Our target is the ferredoxin subunit of a non-heme iron oxygenase from the Microgenomates group.

Here is its sequence: MGEFVKVGKISEVTNGKMKVFNIGGKQIAIANIDGEYLAFDDACTHAQCSLAGGMLDGHTLTCYCHGAQFDIKTGKVLAPPAPSPISIYKVKVEGEDIFIEI

And here is the nanobody we start from: QVQLQESGGGLVQAGGSLRLSCAASGRTDSIYAMGWFRQAPGKEREFVATVLFINDRTVYADFVKGRFTLSRDNAKNMVYLQMNSLKPEDTAVYYCGALVTFGGNIRLGNYDYWGQGTQVTVSS

Predicted starting complex, target first:
């Protein structure tokens, strides 16, 4: 069912940064946390603000619009006002290429 | 577009206290976080503490262990680092940083603007 799709290179997502990729019509954010690549829905579930533009502390992401917080490993809401979790996607890095399972 | 000026550094005995201040000027309405990093000679700049402007949440490095408190002025152009129970290993130049671009790990030293630093020296 799901299969890994190449989305970009590790050089495109430097340590401590996030980038949005459009994959099959979905806006998916990828974060690099000390070489760990995590992929999740880019739209905050409260107001659709781009989560790739938020602030990271470890796996805790704070949305810049209204301060909603998510755990980007699990998708769970950690702080309001987001009403629901975000989707998480499996990530695989092979050589310098980043793949996600859609 | 943002300028940062640190003050409050100095020489203090182990166990003592100092309060560092950082004044932000310029396009301060664009700031999302302000924090403190430190750099000892021969070492890389390391995270100390930061405050997120959207919700005033403070985040501390593990080594702080409750000894330091970061606070923000009501005018939101000043942050303060109250440093208590200082140890010789806290000796470093302390830099104030401001994050105005989106998409960043607040613990990394990739903030957009920096002050010139203020020296803290803790004698044993």

The site takes in three stretches of the target: Asn15 to Met18, running from a loop into a strand; Ala52 to Asp57, running from a helix into a strand; and Thr62 to Gln69, a loop with a strand on either side. It offers exposed backbone, nonpolar surface at Met55 and Tyr64, and charges at Lys17 and Asp57.

The starting nanobody meets it mainly with two loops, CDR2 and CDR3. I number each chain sequentially, without an antibody scheme. Every structure and binding effect I describe is computed, not measured.

## Arginine in place of Tyr32

We begin in CDR1, with arginine in place of Tyr32, and predicted binding goes up. The tyrosine only grazes the target's Met55. Arginine rests against Met55 and Tyr64 and hydrogen-bonds to the backbone of Gly53, so a long side chain tipped with donors seems to suit this spot.

Elsewhere, the binder's Asn110 gains a hydrogen bond to the backbone of target Asn15, and its Asp112 a salt bridge with target Lys17. Binder Arg57 loses its hydrogen bond to target Gln69, and binder Val59 leaves target Asp57. This variant becomes the current lead.

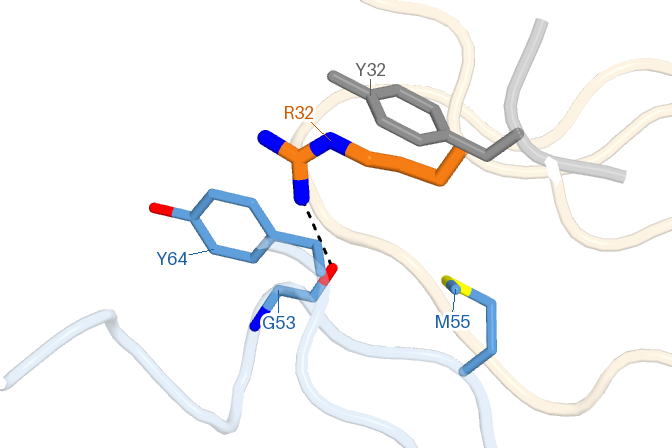
Arginine in place of Tyr32 beside target Gly53, Met55 and Tyr64, with the old side chain gray, the new one orange and target residues blue. Each close-up shows one of several predicted models, with close polar atoms joined by dashes; the text goes by what most predictions agree on, which may be fewer bonds.

## Glycine in place of Ile106

According to the structural model, glycine in place of Ile106 sharply decreases binding. This CDR3 isoleucine lies against the target's Met55 and Asp57 while its backbone pairs with Leu56. With glycine, the nanobody cannot be placed reliably. Removing the side chain probably costs both packing and the stiffness that aligns the backbone. We keep isoleucine.

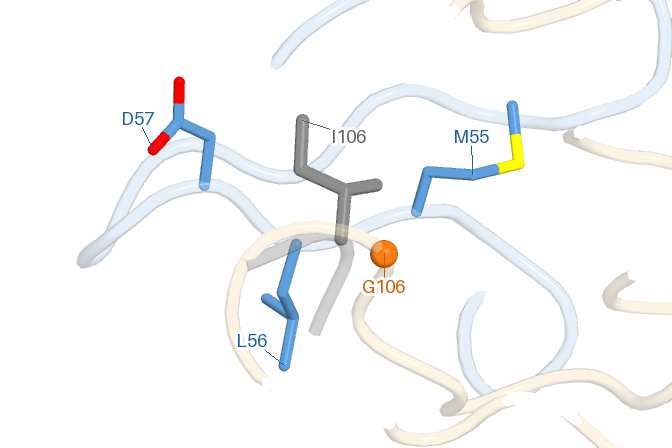
Glycine in place of Ile106, laid onto the earlier design's pose, with target Met55, Leu56 and Asp57.

## Glutamine in place of Ile54

In silico, affinity falls far below the current lead's with glutamine in place of Ile54. The isoleucine, in CDR2, nestles against the target's Tyr64, Cys65, His66 and Gly67. The variant has no convincing bound arrangement, perhaps because a polar amide must shed water here without finding partners in return.

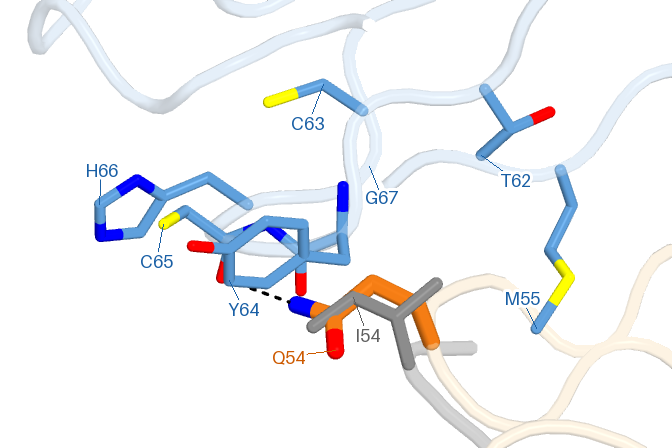
Glutamine in place of Ile54, with target Met55 and the stretch from Thr62 to Gly67.

## Arginine in place of Leu108

If we put arginine in place of Leu108, in CDR3, the nanobody is expected to bind worse. Leucine leans on the target's Asn15. Arginine does too, adding a hydrogen bond to that residue's backbone, and binder Phe102 picks up contact with target Gly53. However, binder Asp112 loses its salt bridge to target Lys17. An added hydrogen bond is no guarantee of a gain, and leucine stays.

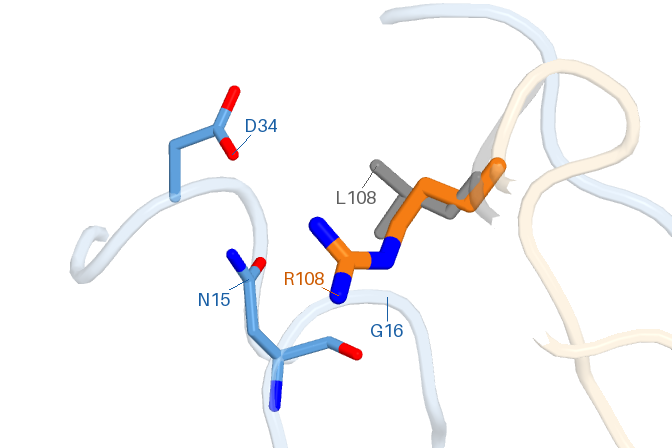
Arginine in place of Leu108, with target Asn15, Gly16 and Asp34.

## Glutamate in place of Asp112

With glutamate in place of Asp112, engagement with the target is predicted to strengthen. The aspartate, late in CDR3, forms a salt bridge with target Lys17. Glutamate carries the same charge on a longer arm, yet makes no lasting contact with the target, and binder Arg32 also comes away from target Met55. The contacts don't explain this gain. The variant, carrying Arg32 and Glu112, becomes the current lead.

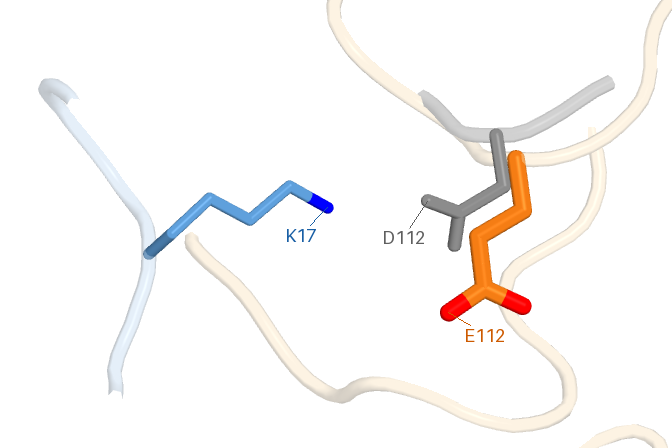
Glutamate in place of Asp112, with target Lys17.

## Tyrosine in place of Arg32

Once we put tyrosine in place of Arg32, the modelled grip is far looser than the current lead's. The hydrogen bond to target Gly53 and the packing on Tyr64 give way to a light brush with Met55. In CDR3, Leu108 and Asn110 lose contacts with target Asn15, and Gly103 loses the backbone hydrogen bond it makes to target Lys17 in the current lead. So arginine still matters alongside Glu112, and we keep it.

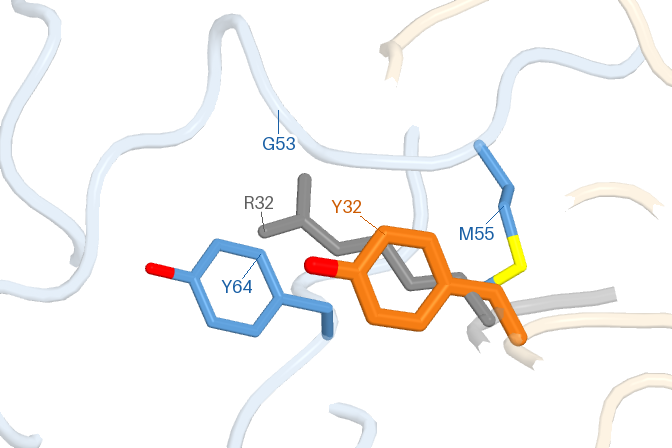
Tyrosine in place of Arg32, with target Gly53, Met55 and Tyr64.

## Asparagine in place of Phe102

For asparagine in place of Phe102, predicted binding stays about level. In the current lead this CDR3 ring has no consistent partner, and asparagine only skims the target's Ala52 and Gly53. Neither appears to contribute much, which would explain why so large a chemical change is tolerated. The mutation is not carried forward.

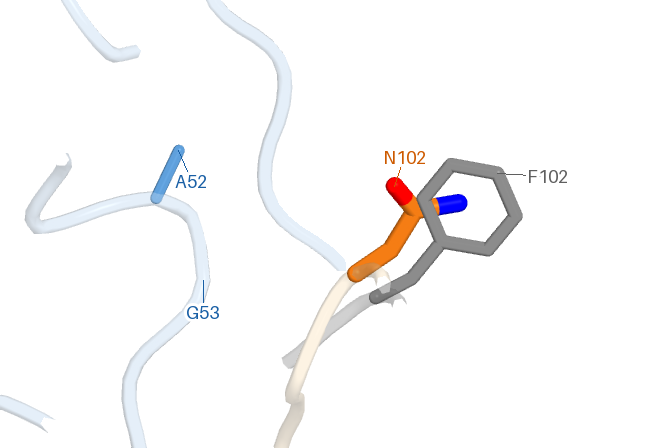
Asparagine in place of Phe102, with target Ala52 and Gly53.

## Asparagine in place of Leu108

The model says that asparagine in place of Leu108 decreases binding. Leucine's packing against target Asn15 dwindles to faint contact with Asn15 and Gly16, and binder Gly103 loses its bond to target Lys17. With both arginine and asparagine falling short, I infer that this position prefers a nonpolar side chain.

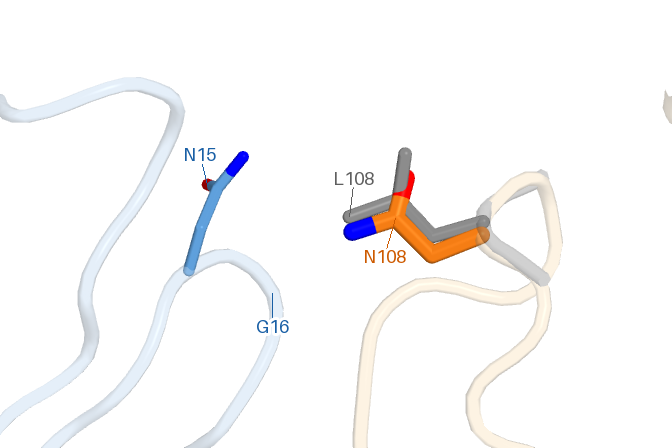
Asparagine in place of Leu108, with target Asn15 and Gly16.

## Serine in place of Leu52

With serine in place of Leu52, computed affinity declines steeply relative to the current lead. This CDR2 leucine covers the target's Met55 and Thr62, and with serine no dependable complex emerges. A small, polar side chain presumably cannot fill the space against the methionine and the threonine's methyl group.

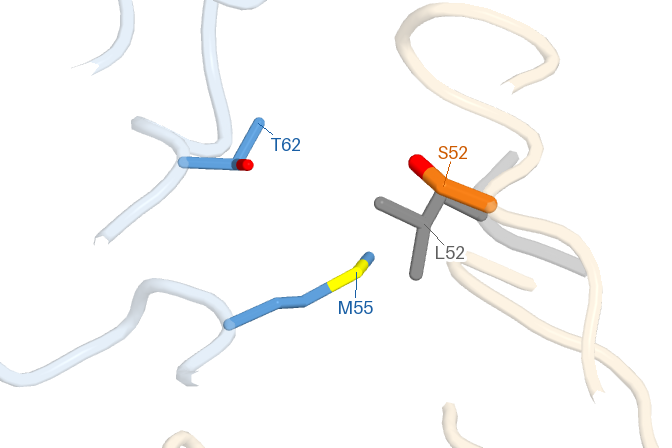
Serine in place of Leu52, with target Met55 and Thr62.

## Asparagine in place of Arg32

If we try asparagine in place of Arg32, the prediction is much worse binding. Asparagine settles on target Met55, giving up Gly53 and Tyr64. Binder Arg57 gains packing against target Gln69, but CDR3 loses hydrogen bonds from Gly103 and Asn110 to target Lys17, and from Asn110 to target Asn15. An amide can donate hydrogen bonds, but this one is probably too short to reach arginine's partner.

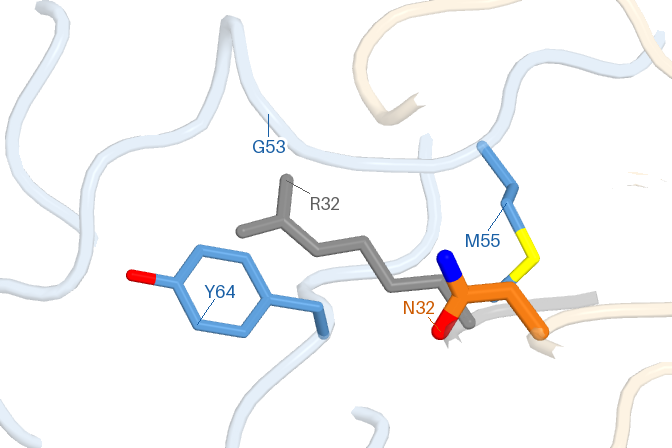
Asparagine in place of Arg32, with target Gly53, Met55 and Tyr64.

## Glutamine in place of Arg32

With glutamine in place of Arg32, predicted engagement fades. Like asparagine, it trades the target's Gly53 and Tyr64 for Met55, and the same CDR3 hydrogen bonds disappear. The setback is smaller, though. Extra length may help, but the contacts don't show how.

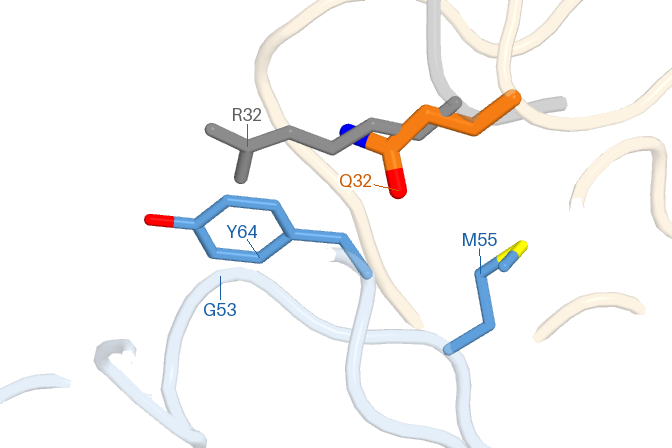
Glutamine in place of Arg32, with target Gly53, Met55 and Tyr64.

## Leucine in place of Ile54

Once it has leucine in place of Ile54, the nanobody is expected to hold on far more loosely. Both isomers touch the same target residues, Tyr64 through Gly67, so the contacts leave this unexplained. Isoleucine branches closer to the backbone, and that shape may fit the target's loop better. Being hydrophobic does not seem to be enough here.

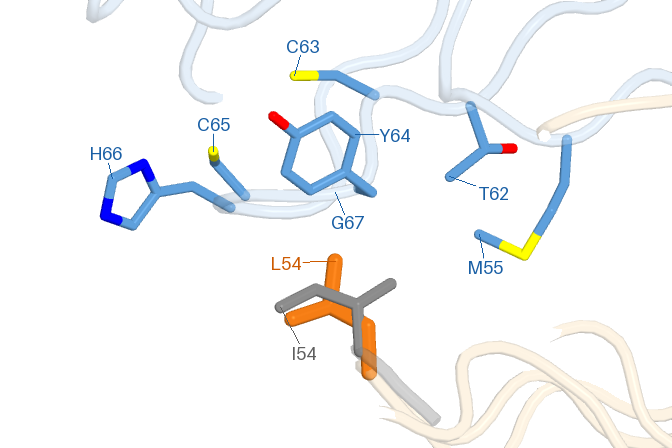
Leucine in place of Ile54, with target Met55 and the stretch from Thr62 to Gly67.

## Glycine in place of Asn105

For glycine in place of Asn105, the predicted direction of binding is sharply downward. This CDR3 asparagine sits against target Gly16, and their backbones share a hydrogen bond. Glycine could in principle make that bond, yet the variant's position on the target becomes uncertain. Lost packing and a floppier loop are both plausible reasons.

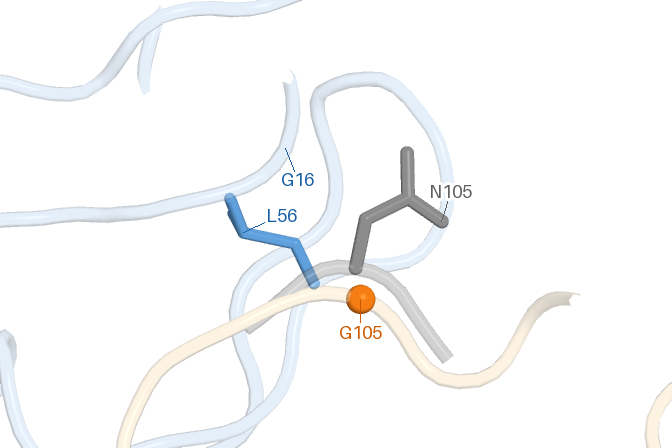
Glycine in place of Asn105, with target Gly16 and Leu56.

## Asparagine in place of Ile106

According to the model, asparagine in place of Ile106 greatly reduces binding. Where isoleucine lies along the target strand from Met55 to Asp57, asparagine yields no trustworthy placement. It retains much of the bulk that glycine removes, which suggests that the position also needs isoleucine's nonpolar surface or its strand-favoring shape.

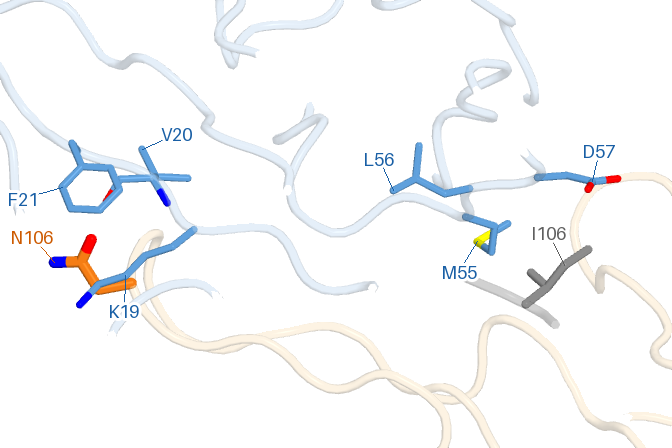
Asparagine in place of Ile106, laid onto the earlier design's pose, with target Lys19 to Phe21 and Met55 to Asp57.

## Asparagine in place of Arg107

In silico, asparagine in place of Arg107 leaves affinity far below the current lead's. This CDR3 arginine forms a salt bridge with target Asp57. Asparagine still hydrogen-bonds to that aspartate, while binder Gly103 loses its bond to target Lys17. A short, neutral donor appears to be a poor substitute for a positive charge facing the carboxylate.

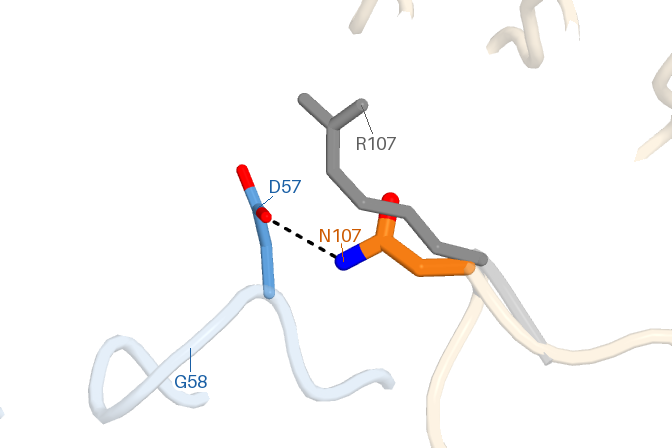
Asparagine in place of Arg107, with target Asp57 and Gly58.

## Aspartate in place of Gly104

If we put aspartate in place of Gly104, the nanobody is predicted to bind far worse. This CDR3 glycine bonds backbone to backbone with the target's Gly54 and Leu56. With aspartate, the model finds no clear way to seat the binder. So close an approach probably leaves little room for a side chain, especially a charged one.

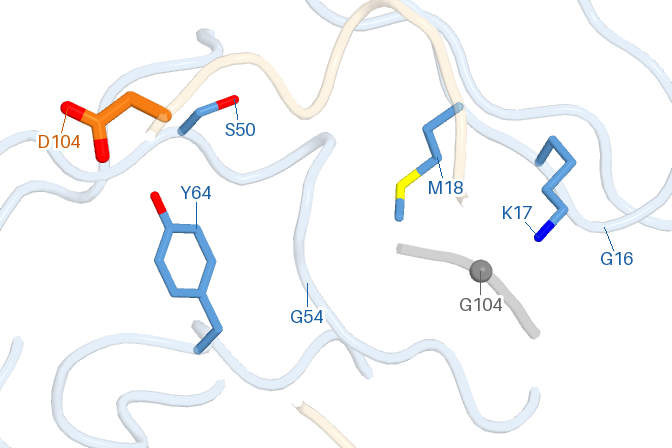
Aspartate in place of Gly104, laid onto the earlier design's pose, with target Gly16 to Met18, Ser50, Gly54 and Tyr64.

## Lysine in place of Arg32

With lysine in place of Arg32, engagement is expected to weaken. Lysine preserves the hydrogen bond to target Gly53 and the contact with Tyr64, although binder Gly103 loses its bond to target Lys17. Length and charge seem to do only part of the job. Arginine's flat guanidinium group may suit the neighboring ring and backbone better than a compact amine does.

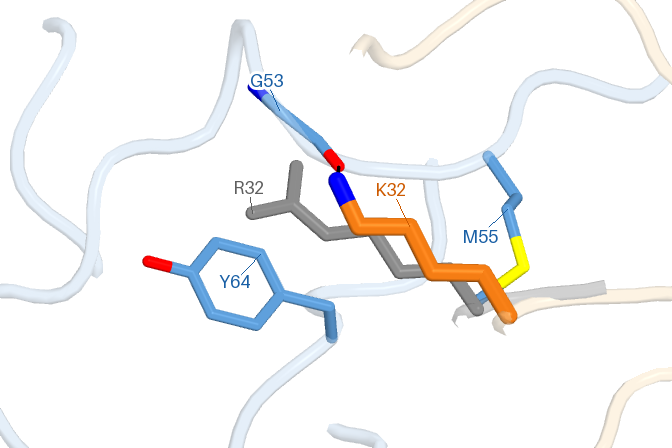
Lysine in place of Arg32, with target Gly53, Met55 and Tyr64.

## Lysine in place of Ile106

Once we have lysine in place of Ile106, the computed grip is much looser. Isoleucine's fit along target Met55, Leu56 and Asp57 gives way to a complex too uncertain to interpret. You might expect lysine to profit from that aspartate, but taken with glycine and asparagine, it points to a need for branched, nonpolar packing.

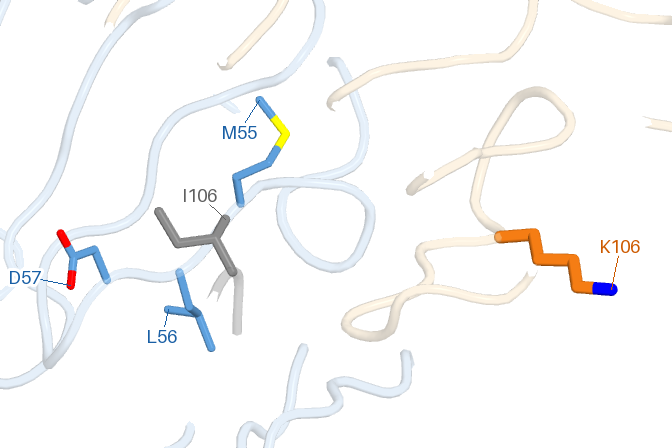
Lysine in place of Ile106, laid onto the earlier design's pose, with target Met55, Leu56 and Asp57.

## What this target wants

The best design overall has arginine in place of Tyr32 and glutamate in place of Asp112. It is predicted to bind far better than the starting nanobody, with moderate confidence in the modelled interface.

Here is its sequence: QVQLQESGGGLVQAGGSLRLSCAASGRTDSIRAMGWFRQAPGKEREFVATVLFINDRTVYADFVKGRFTLSRDNAKNMVYLQMNSLKPEDTAVYYCGALVTFGGNIRLGNYEYWGQGTQVTVSS

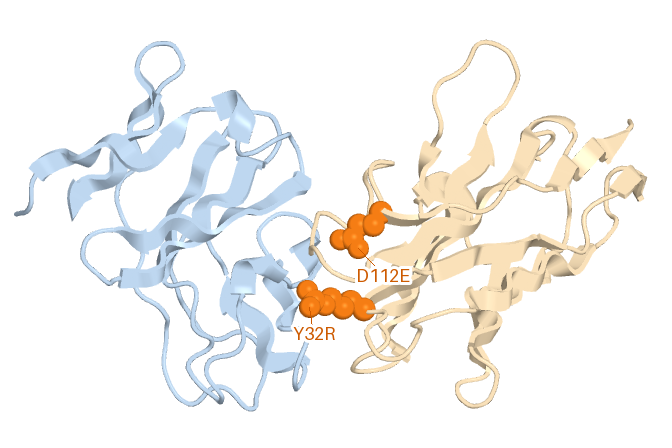
The whole final complex, with the target pale blue, the binder pale orange and the side chains that differ from the start as orange spheres.

The predictions favor a CDR3 that pairs its backbone with the target's around Gly16, Gly54 and Leu56. On the binder, that means glycine at 104, asparagine at 105 and isoleucine at 106, then a positive Arg107 facing target Asp57 and a nonpolar Leu108 against target Asn15. Binder Gly103 and Asn110 add hydrogen bonds to target Lys17.

In CDR2, they favor hydrophobic side chains: Leu52 over target Met55 and Thr62, and specifically isoleucine at 54 against target Tyr64 to Gly67. In CDR1, arginine at 32, reaching target Gly53 and Tyr64, beats every alternative tried. Binder position 102 tolerates asparagine, and 112 prefers glutamate to aspartate for reasons that remain unclear.

On these predictions, avoid polar residues at the hydrophobic contacts, new glycines at binder positions 105 and 106, a charged side chain at 104, and loss of the charge at 107. And be wary even of conservative swaps at 32 and 54, where a residue can touch the same partners and still lower predicted binding.